Scientist: A histidine, next to a lysine in a loop, stands out in a largely helical site on riboflavin kinase from Nitrososphaerota.

The target sequence is: MSDLKIQHLLTLTQLLSKGAKHNFVPITTSSLGKSINKSQQAASKHLLELEQDGFIERVTSGKNVSVKITAKGYSEMVKLSSVLRTSLDSAPSYVELKGTLVSGMGEGAYYMSLKGYTKQFKEKLGYIPFPGTLNVKLSKKEHIETVSQFYNRDCILINGFSDEKRTYGWVKCFNAQLNNLIDCELVILERTHHDNSVIELISKINIRKTAKLRDGSSLTIKIPIKS

The starting minibinder is: MNPFSNPFMSIEELEEIEDLLEQMIAIIKARIKKLRKAGNSKENREEIAELTELLAQLAATLQAAQQEIARKRARAASQ

Co-folded model of the target and the binder:
Amino acid sequence: MSDLKIQHLLTLTQLLSKGAKHNFVPITTSSLGKSINKSQQAASKHLLELEQDGFIERVTSGKNVSVKITAKGYSEMVKLSSVLRTSLDSAPSYVELKGTLVSGMGEGAYYMSLKGYTKQFKEKLGYIPFPGTLNVKLSKKEHIETVSQFYNRDCILINGFSDEKRTYGWVKCFNAQLNNLIDCELVILERTHHDNSVIELISKINIRKTAKLRDGSSLTIKIPIKS
Amino acid sequence: MNPFSNPFMSIEELEEIEDLLEQMIAIIKARIKKLRKAGNSKENREEIAELTELLAQLAATLQAAQQEIARKRARAASQ
């Protein structure tokens, strides 16, 4: 794992372009700021942080300041690029979750039918969901932990809204496929009452009827993580 | 946290990385060109070799990022 921050890569690259790998090179924070399209103050902060972390050295000769990239700094540049490439090459294209079909409390049909949601579902997903959610009890702790990571993932966001009597929370949607056959969406609700081991799916179709599923049926859900 | 250990990299994160890699590659290529014009000293040859190796690594990483972006866009278009 590289300790070098991504935001400092361009600064190091500009220093590298001036020959700073092998020699101390004179710099000003004004010229550096221009070259990285940042303020002088941002460039000064970059240099301070890079020096504090041991990625560059500074020397003063009179009033002039010169900078050299340390062996550590150059090694971390190389390491960060390599780690990124390895992550892109070796990362799985999807997560697989396994669980069983369970009955929910029946509230999904009501919420999925609200106009505040269905208009957005149509615009953003391209369909109005069948009223209801398919509830899946996850069998493995590792799968439950995997689902928790989706909270911070890019998603199709359905905004919350208000009517005369209440406010309704946001809904995060993630493309998914059930049993290698049925396209659906994993939904995460702002105001869920399920424990962490139950996930909810929505679809254009009635999944239970179409796939002839009943409580206890084994389910496999694949969720793309690279698309 | 280290974004490179997270398998859930977003398309926005990938696009930021692509832009960064493109800028780094352009800057390094310009440095190599300047060094070639400056003569064939031992110091210049050594620096060019080091930068060429880094450039190859960045180019491979850029290609991987571009392929992943294309894959994500293609899946989005099929919905």

What do the binder mutations I28A and T61V do together?

Colleague: All structures and binding changes here come from computation, with no laboratory measurement. I28, in the binder's first helix, touches target T13. T61, in the second, meets target L84 and R85 and hydrogen-bonds to the S81 backbone. The mutant ranks lower and has no reliable pose, so the starting design remains the current lead. Lost bulk at 28 or the missing hydroxyl at 61 could be responsible.

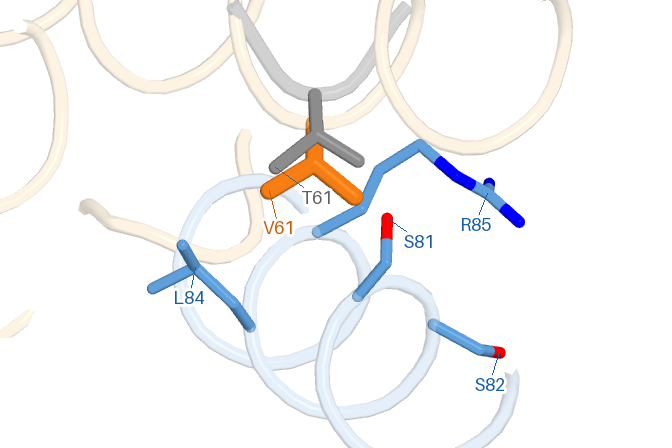
T61V on the earlier pose near target S81, S82, L84 and R85, with the old side chain gray, the new orange and the target blue. Only one of the repeated predictions is pictured each time, with dashes for its possible hydrogen bonds; only those that persist from model to model count as bonds in the text.

Scientist: What about I27R, A60E and R75E?

Colleague: I27 rests against target T13 and Q14, A60 grazes target R85, and R75 meets target P224 and S227. This mutant is predicted to stabilize the complex greatly and becomes the current lead. R27 keeps those neighbors, adds target L10, and hydrogen-bonds to Q14 and the S35 backbone. E60 and E75 form salt bridges with target R85 and R153, respectively, while binder R31 loses a hydrogen bond. The new polar pairings probably help, though their contributions can't be separated.

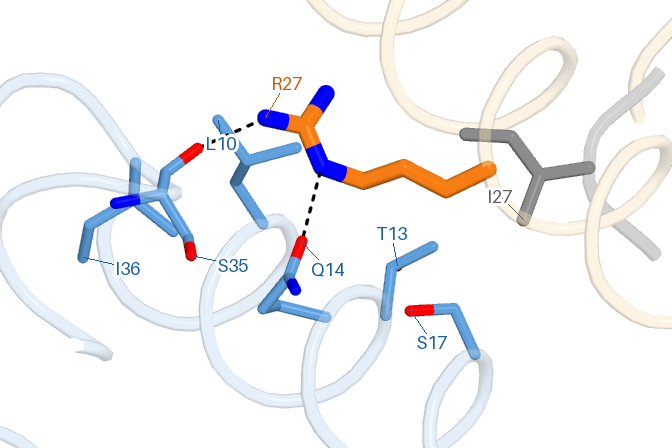
I27R with target L10, T13, Q14 and S35.

Scientist: And N2L with S5K, in the opening loop?

Colleague: N2 touches target M1, and S5 brushes target S87. The pair ranks higher and is carried forward. L2 still meets target M1, and K5 has no lasting partner, so neither explains the gain directly. The pose shifts, with binder F8 leaving target V95 and T146 for Q177 and K222.

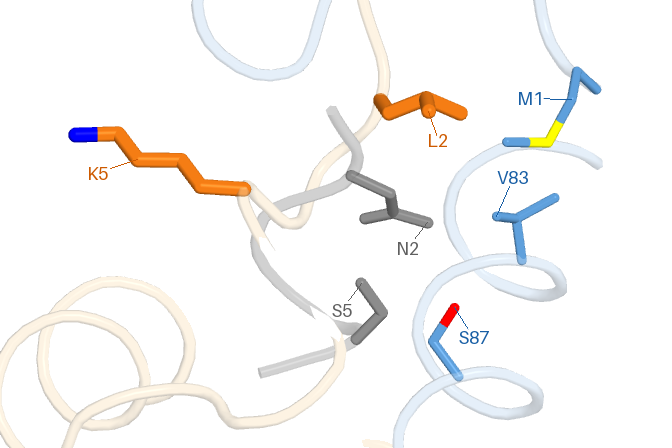
N2L and S5K with target M1, V83 and S87.

Scientist: How do L51K and K72N fare?

Colleague: In the second helix, L51 lies against target L16, and K72 sits near the like charge of target K222. The mutant ranks far worse, with no dependable placement. Putting a charge against leucine may cost more than easing the repulsion gains.

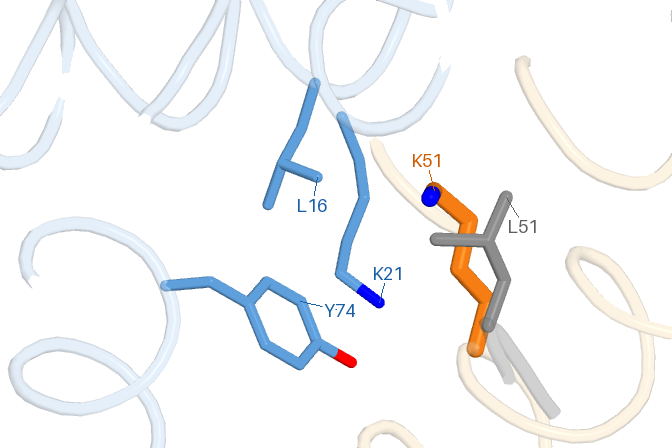
L51K with target L16, K21 and Y74.

Scientist: What happens with Q23V, R31N and E50W?

Colleague: Q23 touches target L10, and R31 lies along target S17 and G19. E50 makes a salt bridge with target K21 and a hydrogen bond to H22, the loop histidine. Strong destabilization is predicted, and the pose is uncertain. Tryptophan can't replace the salt bridge, which is one possible cause.

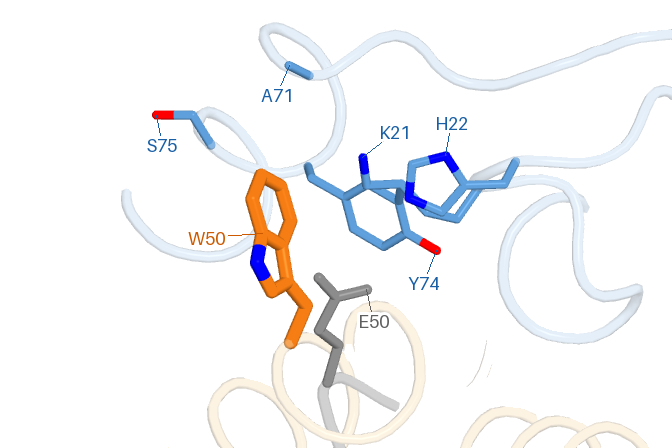
E50W with target K21, H22 and Y74.

Scientist: And L20Q, L58T and R71E?

Colleague: L20 nestles against target I6 and L10, L58 skims target S81, and R71 hydrogen-bonds to target Y94 near K222. This ranks far below the current lead, without a trustworthy pose. Polar glutamine may suit the hydrophobic patch poorly, though the other mutations could matter too.

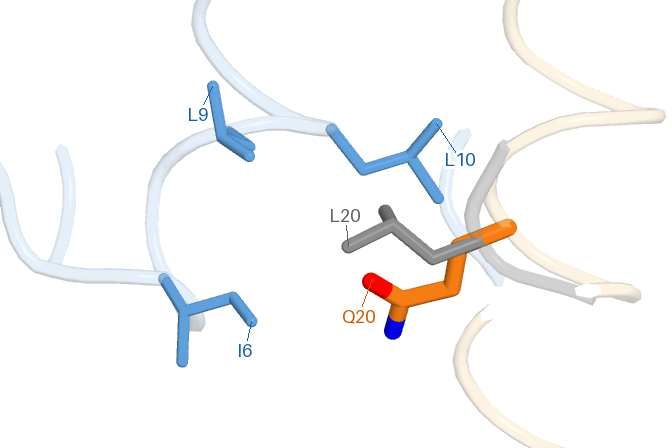
L20Q on the earlier pose with target I6, L9 and L10.

Scientist: What of L14Q, E50Y and L54F?

Colleague: L14 just reaches target L88, E50 pairs with target K21 and H22, and L54 leans on target Y74. The combination ranks much lower, and its placement is unresolved. It removes the acid, and the added rings might crowd the second helix's face.

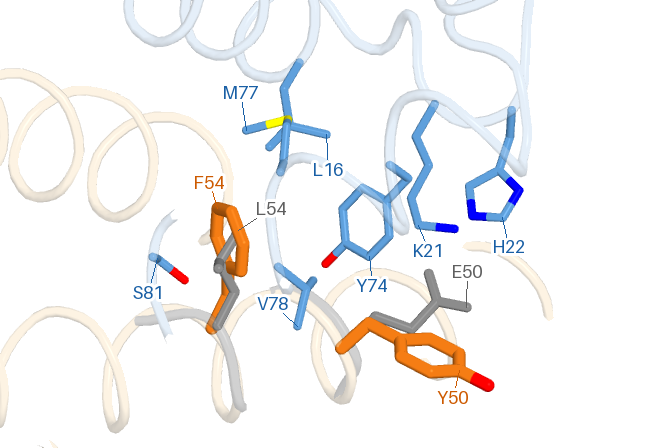
L54F and E50Y on the earlier pose with target K21, H22 and Y74.

Scientist: Suppose E50K comes with T61W?

Colleague: E50 has those same loop partners, and T61 sits against target L84 and R85. The mutant is predicted to destabilize the complex severely, and no clear pose emerges. Lysine could repel target K21, while tryptophan may not fit threonine's space.

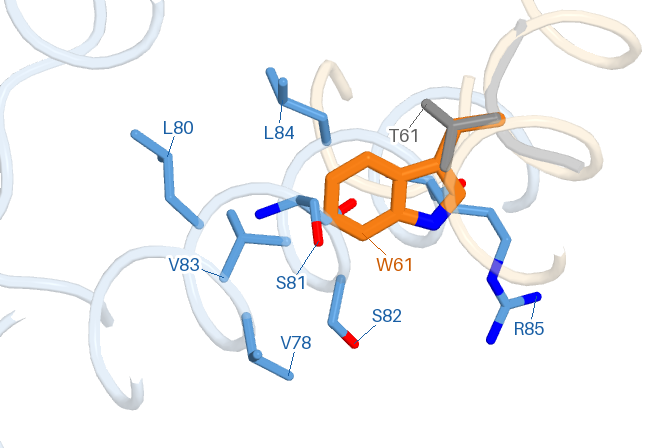
T61W on the earlier pose with target S81, L84 and R85.

Scientist: And L20I with T61Y?

Colleague: L20 covers target I6 and L10, and T61 contacts target L84 and R85. The pair ranks far worse, with no convincing pose. Bulk at 61 is again a suspect, but isoleucine's different branching can't be excluded.

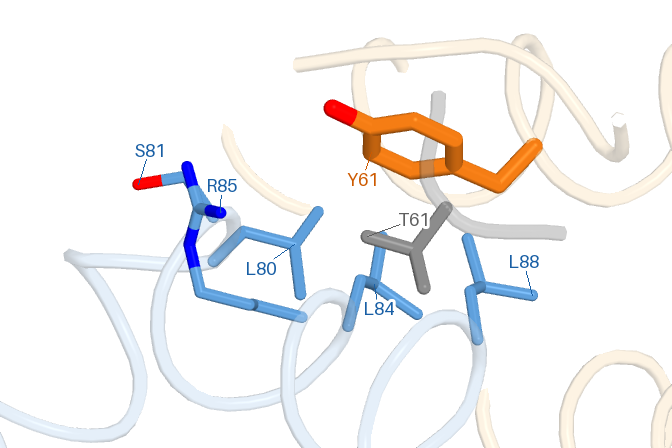
T61Y with target S81, L84, R85 and L88.

Scientist: What do F4Y, L20A and L54Y do?

Colleague: F4 touches target S87, L20 target I6 and L10, and L54 target Y74. The mutant ranks much worse. Y4 only brushes target N175, A20 retains just target L10, and Y54 moves to target M77 and V78. Binder R27 also loses target L10. Thinner hydrophobic coverage plausibly outweighs contacts gained elsewhere.

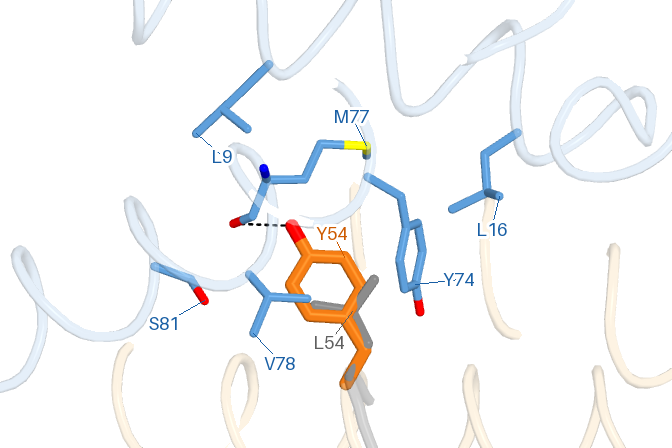
L54Y with target Y74, M77 and V78.

Scientist: How about F8L, E50V and Q79D?

Colleague: F8 lies among target P92, Y94, Q177, K222 and P224. E50 engages target K21 and H22, and the terminal Q79 touches target K98. A large destabilization is predicted, leaving the pose in doubt. Losing either the ring's broad surface or the salt bridge could account for it.

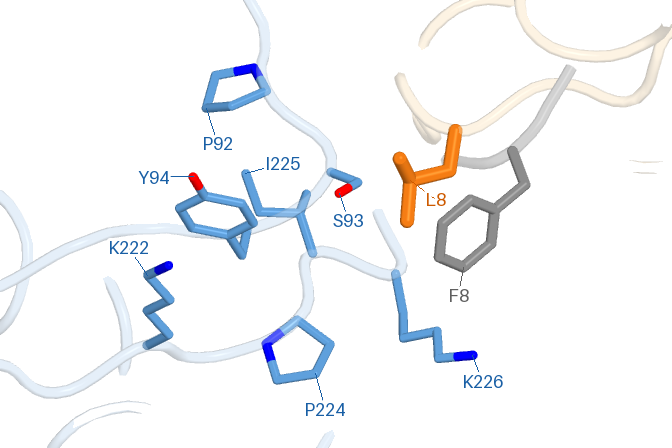
F8L with target P92, Y94, K222 and P224.

Scientist: And Q23I with R27Y?

Colleague: Both original residues touch target L10, and R27 also meets target T13 and hydrogen-bonds to Q14 and the S35 backbone. The mutant ranks far lower. Yet the replacements preserve these contacts, and Y27 adds target S17, so local contacts don't explain it. The pose shifts, rearranging the partners of the binder's opening loop.

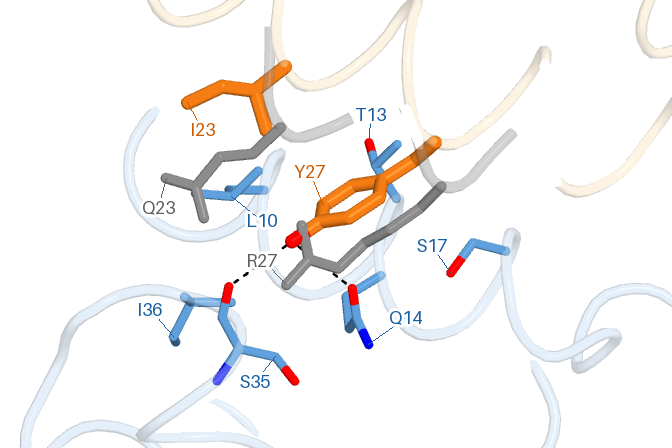
R27Y and Q23I with target L10, T13, Q14, S17 and S35.

Scientist: What about F4L and Q79I, near opposite ends?

Colleague: F4 meets target S87, and Q79 target K98. The ranking is essentially unchanged, and the current lead stays. Neither replacement holds a steady contact, suggesting that the original contacts contribute little.

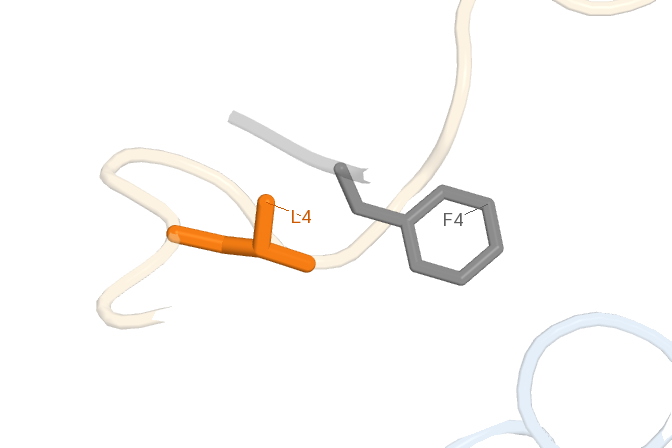
F4L with the old binder laid onto the new pose and no target residue close enough to draw.

Scientist: And F4A with L20M?

Colleague: F4 again starts on target S87, and L20 on target I6 and L10. This ranks about level with the current lead and isn't kept. A4 grazes target L125, while M20 settles against target I6 and L9. Methionine probably supplies enough hydrophobic surface to stand in for leucine.

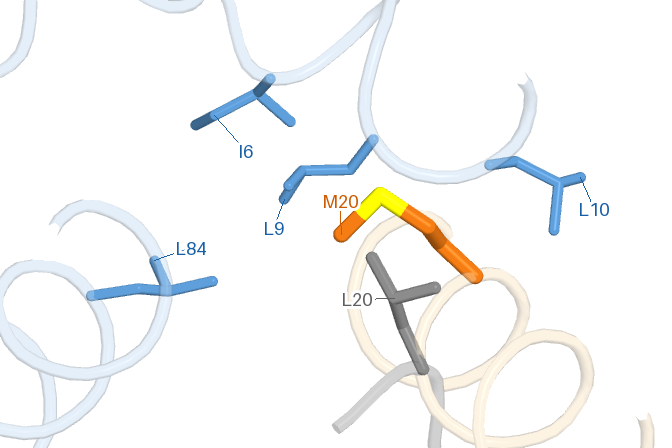
L20M with target I6, L9, L10 and L84.

Scientist: What follows from S10T and R31Q?

Colleague: Loop residue S10 has no regular partner, while R31 lies on target S17 and G19. The mutant ranks far worse. T10 remains free, and Q31 keeps only target S17. The pose shifts, and binder E50 loses its hydrogen bond to target H22. Arginine's reach may help seat this region, though an effect of T10 is possible.

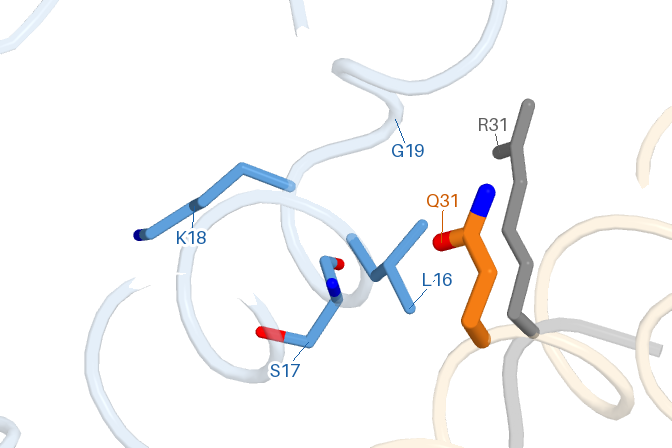
R31Q with target L16, S17, K18 and G19.

Scientist: And L51F, L54H and R71Y?

Colleague: L51 contacts target L16, L54 contacts target Y74, and R71 hydrogen-bonds to target Y94. Together the mutations are predicted to destabilize the complex greatly, with no credible placement. Rigid rings may fit less well where the leucines sit.

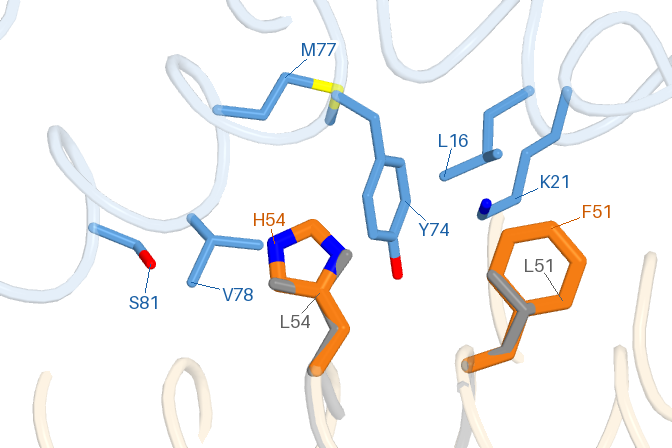
L54H and L51F on the earlier pose with target L16, Y74, M77 and V78.

Scientist: Which design is best overall?

Colleague: The one carrying N2L, S5K, I27R, A60E and R75E. It ranks far higher than the start, and its interface is confidently predicted.

Its sequence is: MLPFKNPFMSIEELEEIEDLLEQMIARIKARIKKLRKAGNSKENREEIAELTELLAQLAETLQAAQQEIARKRAEAASQ

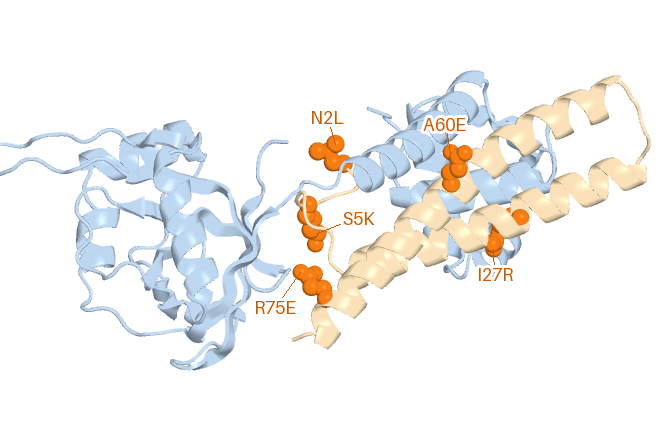
The whole final complex, with the target pale blue, the binder pale orange and side chains that differ from the start as orange spheres.

Scientist: So what does this target want from a binder?

Colleague: The predictions favor a hydrophobic center with polar partners around it. That means leucine or methionine at binder position 20 against target I6, and M24 and I28 around target T13. On the second helix, it means leucines at 51 and 54 against target L16 and Y74, and a compact threonine at 61 beside target L84 and R85.

At the edges, they favor arginine at 27 reaching target Q14 and S35, arginine at 31 along target S17 and G19, and glutamate at 50 facing target K21 and H22. Binder F8 spreads its ring near target P92 and Y94, and binder E75 ends up paired with target K222. Binder positions 4 and 79 appear more tolerant.

The predictions disfavor mutants that remove the acid at 50, put rings at 51, 54 or 61, add charge at 51, make 20 small or polar, shorten 31, or put tyrosine at 27. All these mutations come in combinations, so each preference remains an inference.